Side-chain swaps in a minibinder designed against ferredoxin

The target is a ferredoxin, a member of a family of small iron-sulfur proteins that carry electrons. The site considered here is a surface formed by two short helices, nearby strands and the loops around them.

Target sequence: MTTWRLAVDADTCIGSGMCAGIAPALFTLVDGVAAPVVTQVPPDDAAVDAAESCPVEAITIRDTADDHLVAPEL

Starting minibinder, 76 residues: SRLRRFKRNMKKFLLYVAKNQAEDREEYLRLAKEAIRKIDAMSDEEVWNIMMRVHKQGGRGPVNTFNKFVELVKQQ

A model of the two together, with the target as the first chain:
Amino acid sequence: MTTWRLAVDADTCIGSGMCAGIAPALFTLVDGVAAPVVTQVPPDDAAVDAAESCPVEAITIRDTADDHLVAPEL
Amino acid sequence: SRLRRFKRNMKKFLLYVAKNQAEDREEYLRLAKEAIRKIDAMSDEEVWNIMMRVHKQGGRGPVNTFNKFVELVKQQ
């Protein structure tokens, strides 16, 4: 079973709302800062889209099995 | 490429805000469609650079992001 961990760096996040707009099932705004709705999900292209669309790269997705960075691409 | 996906995702974002976040849905749908038409004629890099400018202007929330992005697109 492959599971991804979604994380948002609150110190970096500027609250643009792109992630919540792109992937509302996965990300929401809490007090103007993005937060994952749940922290672990099966692989989902919408999570990749959200992470890749963040202008400050505040969102990271890692595979829980080996912690490698799934998104955004470095 | 990331820039190509960003442009596609920006179009999704503009429509999302207009349909789900804006107080005046009809007006924001009109603004979104016009902005989408304009960014379709831009390079992927031009669209990314506009969003970098939106980020530098600051502010919070999806409606703020929408408004600033659309305004900068009009200035192109």

All structures and binding outcomes described here are computed, and none comes from a measurement. Each variant carries one swap in the binder and is compared with the parent, meaning the best design up to that point.

The first swap is Arg60 to Lys, in a binder loop. The starting design cannot be placed reliably on the target, so neither Arg60 nor any of its other residues has assignable contacts. After the swap, the binder is predicted to hold the target about as tightly as the parent does. The positive charge is retained, the placement remains uncertain, and the parent stays.

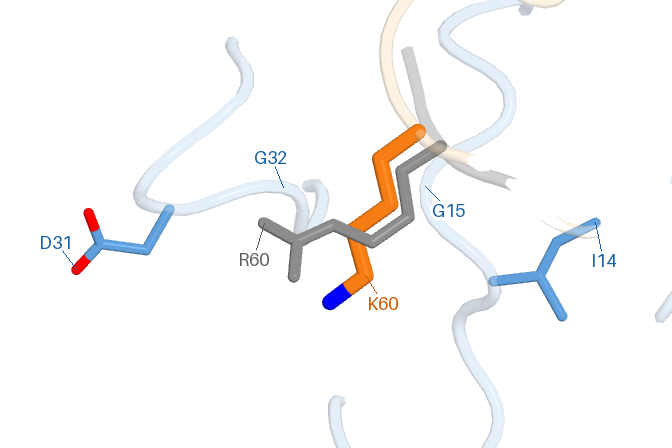
Binder Arg60 to Lys, with the old side chain in gray, the new one in orange and target Ile14, Gly15, Asp31 and Gly32 in blue. Throughout, dashed lines are the polar contacts of just the one model drawn; some don't hold up in repeat predictions, and the text doesn't count them.

Tyr16 to His puts a smaller, more polar ring on binder helix 1, where the tyrosine has no established partner. Versus the parent, this variant is predicted to be about an equally good binder. It also lacks a settled position and is not kept.

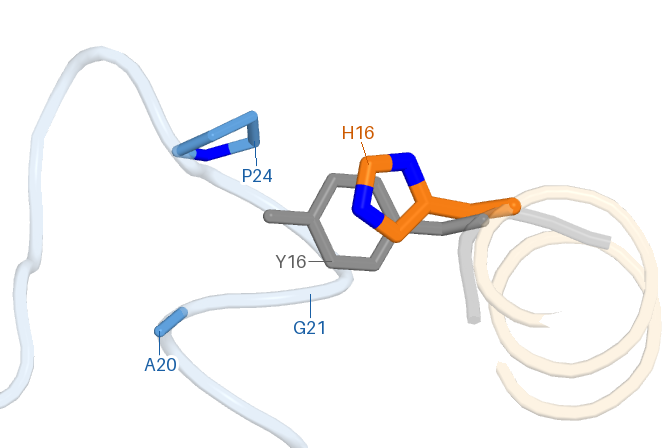
Binder Tyr16 to His, beside target Ala20, Gly21 and Pro24.

Arg5 to Ile replaces a long, charged side chain on binder helix 1 with a branched hydrophobic one. The computed result is a loss of binding relative to the parent. With neither design reliably docked, no contact explains the loss.

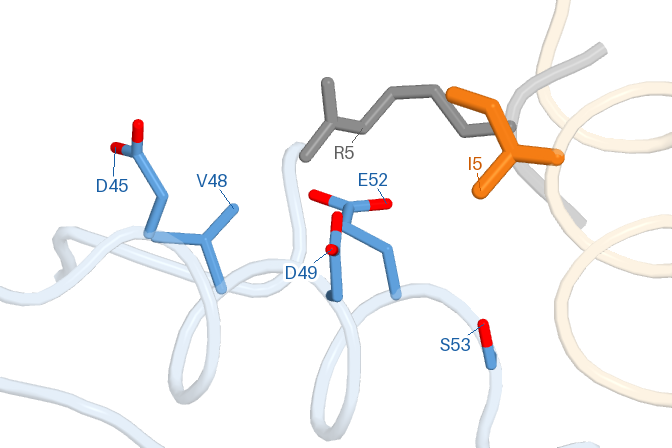
Binder Arg5 to Ile, with target Asp45, Val48, Asp49, Glu52 and Ser53.

His55 to Tyr enlarges an aromatic side chain on binder helix 3, again with no known partner. The modelled effect on binding is neutral. The larger ring leaves the binding geometry unresolved, and the parent is unchanged.

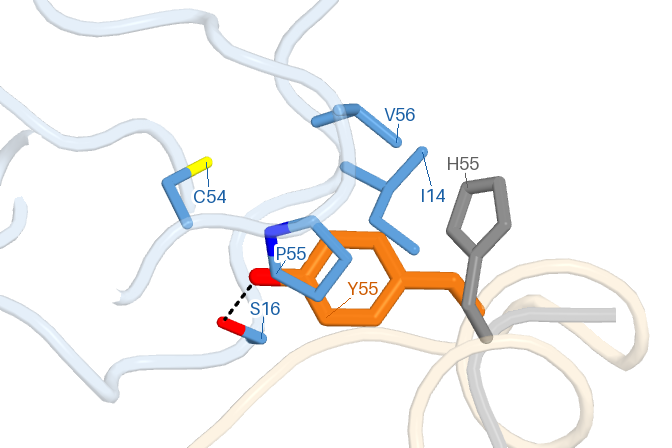
Binder His55 to Tyr, with target Ile14, Ser16, Cys54, Pro55 and Val56.

Lys12 to His shortens a side chain on binder helix 1 and removes most of its positive charge. Introducing it gives a decline in predicted binding. Losing a positive charge could be unfavorable against this acidic target, but there is no dependable arrangement of the chains to support that inference.

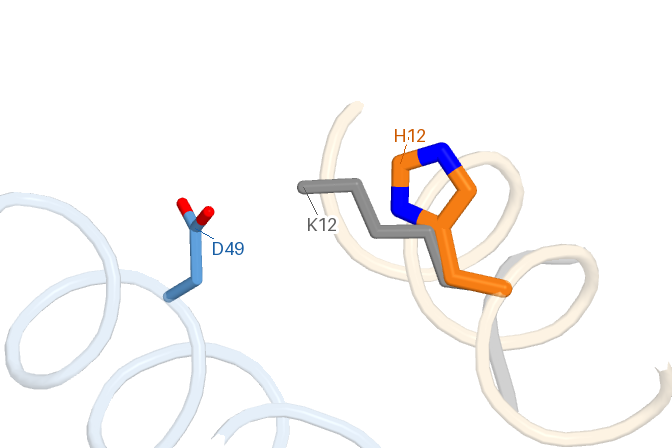
Binder Lys12 to His, with target Asp49.

Tyr16 to Ser removes the ring at this binder position while keeping a hydroxyl group. With the swap applied, binding is expected to be maintained. Ser16 donates a hydrogen bond to the backbone of target Gly21, but that contact brings no clear advantage and the swap is not carried forward.

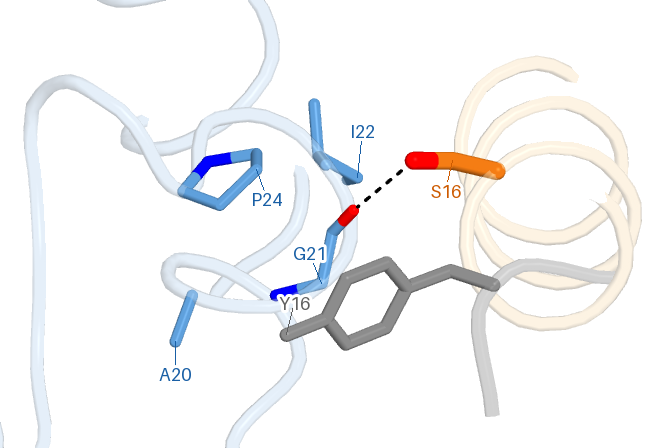
Binder Tyr16 to Ser, with target Ala20, Gly21, Ile22 and Pro24.

Arg5 to Trp exchanges the binder arginine, whose contacts are undefined, for a large aromatic residue. The modelled binder holds on about as tightly as the parent and still has no clear placement. Because Trp and Ile both remove the charge, charge alone is unlikely to explain the earlier loss with Ile. The starting design remains the parent.

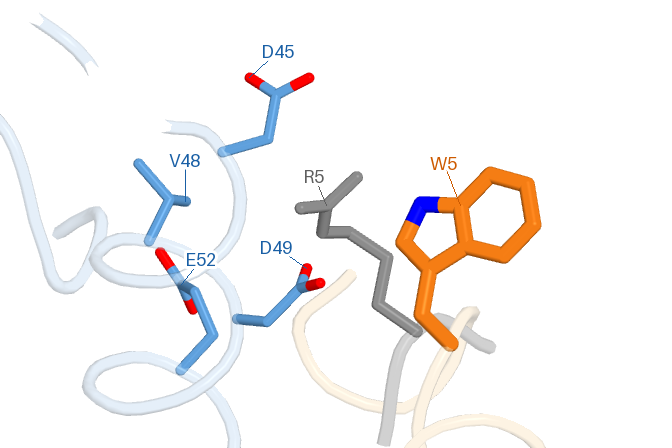
Binder Arg5 to Trp, with target Asp45, Val48, Asp49 and Glu52.

His55 to Ala cuts the ring on binder helix 3 back to a methyl group. Versus the parent, this variant is predicted to be the stronger binder. It adopts a defined position, with Ala55 just grazing target Ile14, Pro55 and Val56. Since neither His nor Tyr gives such a placement, the likely benefit is room for the helix to approach the target loops. This variant becomes the parent.

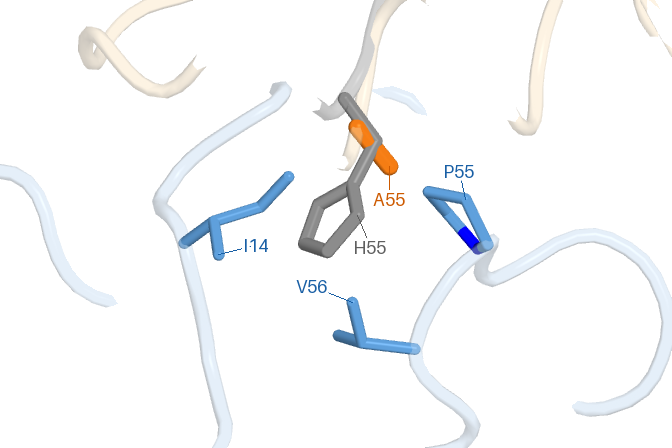
Binder His55 to Ala, with target Ile14, Pro55 and Val56.

Phe6 to Met changes a residue of binder helix 1 that rests against target Met18 and Ser53. The result is a loss of predicted binding relative to the parent. The variant can no longer be positioned with confidence, suggesting that the flat, rigid ring supplies a fit that a flexible hydrophobic chain does not.

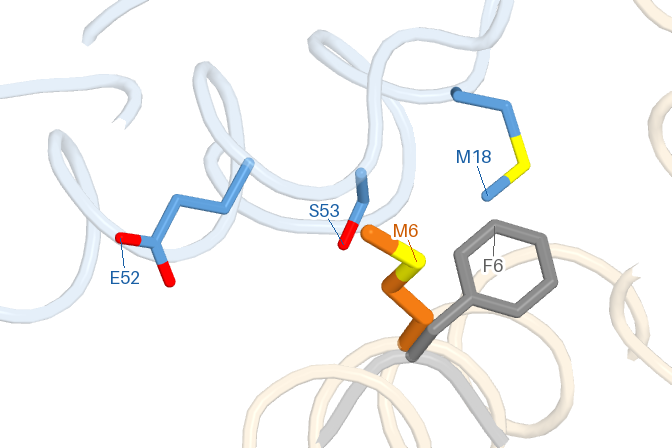
Binder Phe6 to Met, superimposed on the parent's pose, with target Met18, Glu52 and Ser53.

Ile36 to Leu alters a residue of binder helix 2 that has no persistent contact with the target. The computed effect on binding is neutral. Leu36 makes no lasting contact either, as is reasonable for a conservative swap outside the interface, and Ile is retained.

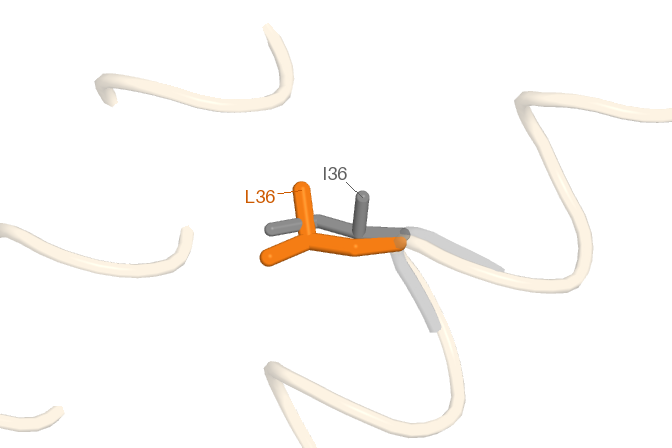
Binder Ile36 to Leu, with no target residue near enough to draw.

Asn9 to Leu replaces an amide on binder helix 1 that lies against target Ile22 and Asp49 and hydrogen bonds to target Ser53. Introducing it gives a large improvement in predicted binding. Leu9 sits against target Asp49, Glu52 and Ser53, and the binder shifts on the surface. Binder Arg2 gives up its packing and backbone hydrogen bond with target Glu52 and meets target Glu57. Binder Arg5 trades its salt bridge with target Asp49 for one with target Glu73, while binder Lys12 pairs with Asp49. The gain may reflect both nonpolar packing and the rearranged charge pairs, whose contributions cannot be separated. Leu9 is carried forward with Ala55.

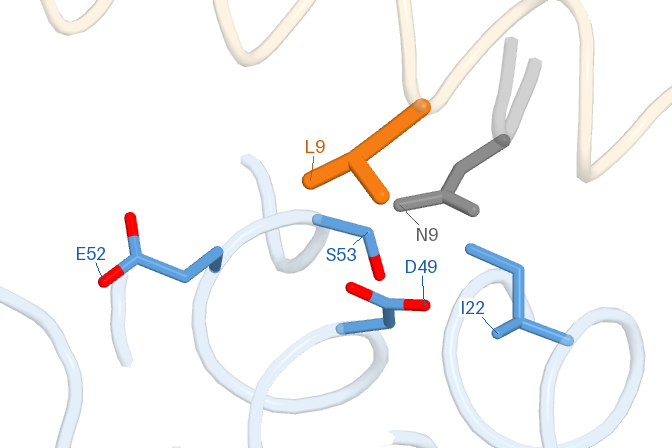
Binder Asn9 to Leu, with target Ile22, Asp49, Glu52 and Ser53.

Met52 to Leu changes a residue of binder helix 3 that only brushes target Pro55. After the swap, the binder is predicted to hold on more loosely than the parent. Leu52 has no consistent target contact, so the longer reach of methionine probably matters even though its contact is light.

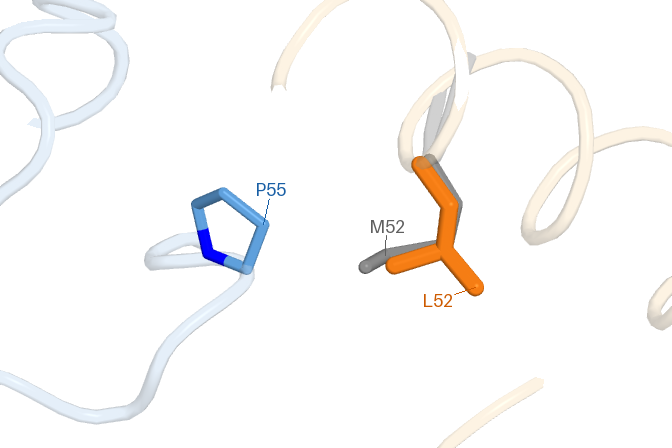
Binder Met52 to Leu, with target Pro55.

Pro62 to Leu acts at the start of binder helix 4, where the proline lies over target Gly17 and Gly21. Versus the parent, this variant is predicted to be a much stronger binder. Leu62 keeps the contact with target Gly17 and reaches target Ala20 and Leu29, plausibly covering a nonpolar patch that the compact proline cannot span. Elsewhere, binder Arg8 forms a salt bridge with target Asp49, and binder Leu9 and Met52 settle against target Ile22 and Pro55, respectively. Binder Phe13 and Tyr16 lose contact with target Ile22, and binder Gln21 loses a hydrogen bond to the backbone of target Ala20. Leu62 joins Ala55 and Leu9 in the parent.

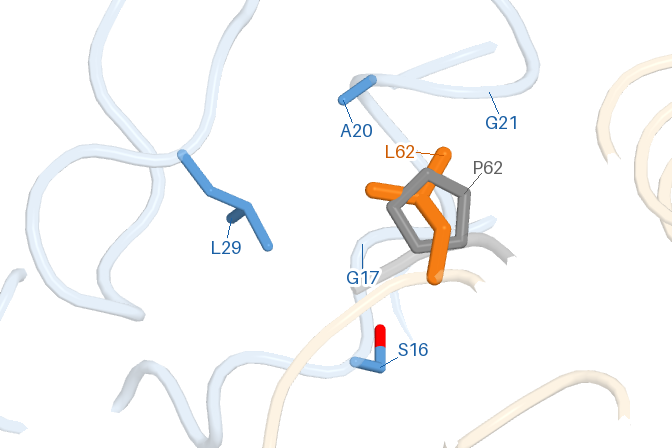
Binder Pro62 to Leu, with target Ser16, Gly17, Ala20, Gly21 and Leu29.

Leu62 to Tyr places an aromatic ring where the binder leucine meets target Gly17, Ala20 and Leu29. The computed result is a large loss of binding relative to the parent. Tyr62 retains the first two contacts but misses Leu29, and binder Phe13 comes away from target Gly21. The patch seems to suit a branched aliphatic shape better than a longer, flat ring with a polar tip.

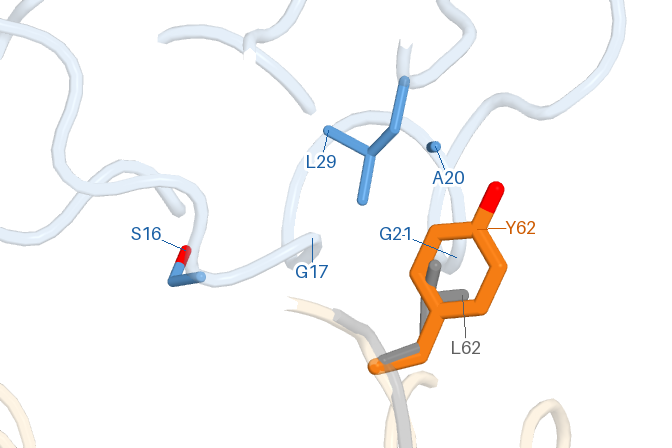
Binder Leu62 to Tyr, with target Ser16, Gly17, Ala20, Gly21 and Leu29.

Leu31 to Lys adds a positive charge to binder helix 2, at a position that does not steadily engage the target. The predicted effect on binding is neutral. Lys31 finds no partner, which suggests that added charge does little without an acidic target residue within reach. The swap is not kept.

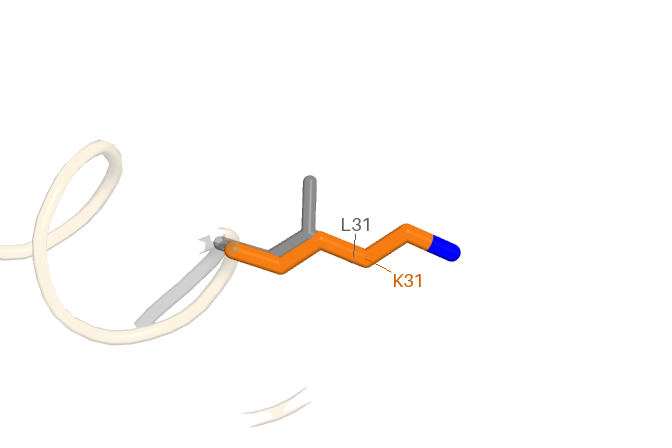
Binder Leu31 to Lys, with no target residue close enough to show.

Met51 to Tyr replaces a flexible side chain of binder helix 3 that rests on target Pro55. Introducing it gives a steep decline in predicted binding. Tyr51 itself gains contacts, touching target Met18 as well as Pro55 and hydrogen bonding to target Ser16, and binder Lys12 gains a hydrogen bond to the backbone of target Ile22. However, binder Arg5 loses its salt bridge with target Glu73, and binder Leu9 leaves target Glu52 and Ser53. The ring may win its local contacts at the cost of the seating of helix 1.

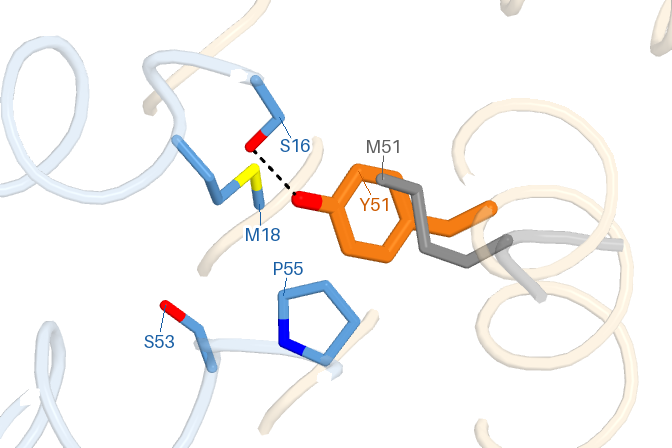
Binder Met51 to Tyr, with target Ser16, Met18, Ser53 and Pro55.

Arg60 to Trp changes the binder loop residue that lies along target Ile14, Gly15 and Gly32 and hydrogen bonds to the Gly32 backbone. With the swap applied, binding is expected to be reduced. Trp60 keeps only the packing against target Gly32. A slender hydrogen bond donor probably fits these loops better, consistent with the neutral Lys swap, although that was made in a parent with no defined placement.

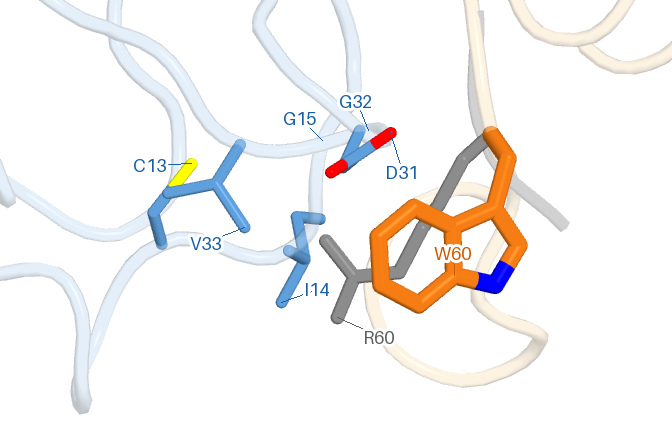
Binder Arg60 to Trp, with target Cys13, Ile14, Gly15, Asp31, Gly32 and Val33.

Phe13 to Met removes a ring on binder helix 1 that covers target Met18 and Gly21. After the swap, the modelled binder holds on far more loosely than the parent. Its position on the target becomes uncertain, as it does with Met at binder position 6. Glycine leaves the target backbone exposed, and a flat ring is probably well suited to lying over it.

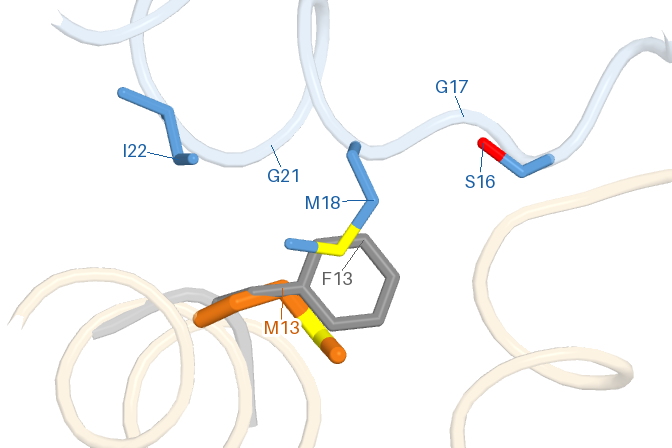
Binder Phe13 to Met, with target Ser16, Gly17, Met18, Gly21 and Ile22.

Leu62 to Asp puts a short acidic side chain in place of the binder leucine that contacts target Gly17, Ala20 and Leu29. Versus the parent, this variant is predicted to be a much weaker binder. Asp62 makes no stable target contact, probably because a carboxylate is costly to bury against a nonpolar patch. Binder Phe6 and Trp48 gain contacts with target Pro55, and binder Phe13 with target Ile22, but these evidently do not compensate. Binder Arg8, Leu9 and Met51 also lose their respective contacts with target Asp49, Ile22 and Pro55.

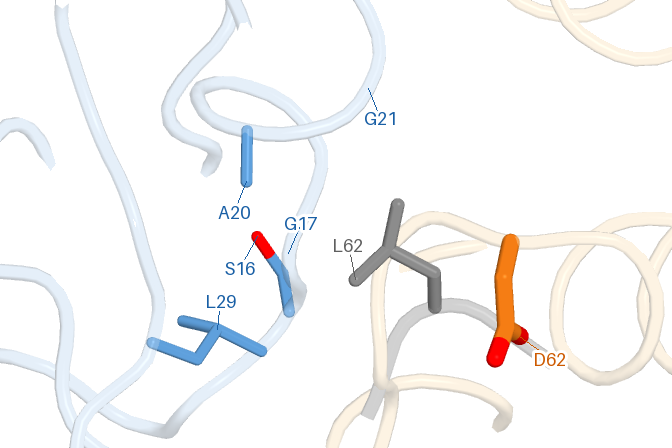
Binder Leu62 to Asp, with target Ser16, Gly17, Ala20, Gly21 and Leu29.

The best design overall combines His55 to Ala, Asn9 to Leu and Pro62 to Leu. It is predicted to bind far better than the starting design, and its interface is modelled with confidence.

Final sequence: SRLRRFKRLMKKFLLYVAKNQAEDREEYLRLAKEAIRKIDAMSDEEVWNIMMRVAKQGGRGLVNTFNKFVELVKQQ

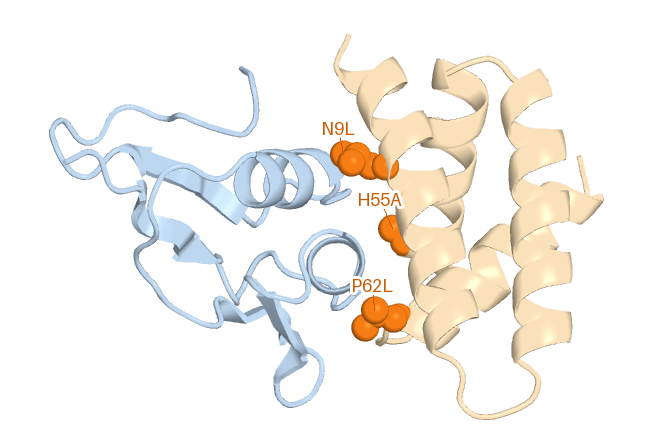
The whole final complex, with the target in pale blue, the binder in pale orange and the side chains that differ from the start as orange spheres.

Against this target, the predictions favor a nonpolar center bordered by positive charge. On binder helix 1, they favor Phe6 and Phe13 around target Met18, and Leu9 between target Ile22 and Ser53. Binder Arg2, Arg5 and Arg8 form salt bridges with the acidic edge made by target Asp49, Glu52, Glu57 and Glu73, although no swap isolates the value of those pairs. On binder helix 3, Trp48, Met51 and Met52 gather around target Pro55, with a small residue preferred at binder position 55. Binder Arg60 supplies a long hydrogen bond donor for the backbone of target Gly32, and binder Leu62 supplies a branched hydrophobic side chain for target Gly17, Ala20 and Leu29.

In the binder, the predictions disfavor Met in place of either interface phenylalanine, aromatic rings at positions 51, 55, 60 and 62, a shorter side chain at 52 and an acidic one at 62. They favor new contacts that leave helix 1 well seated, and an added hydrogen bond alone does not ensure better predicted binding.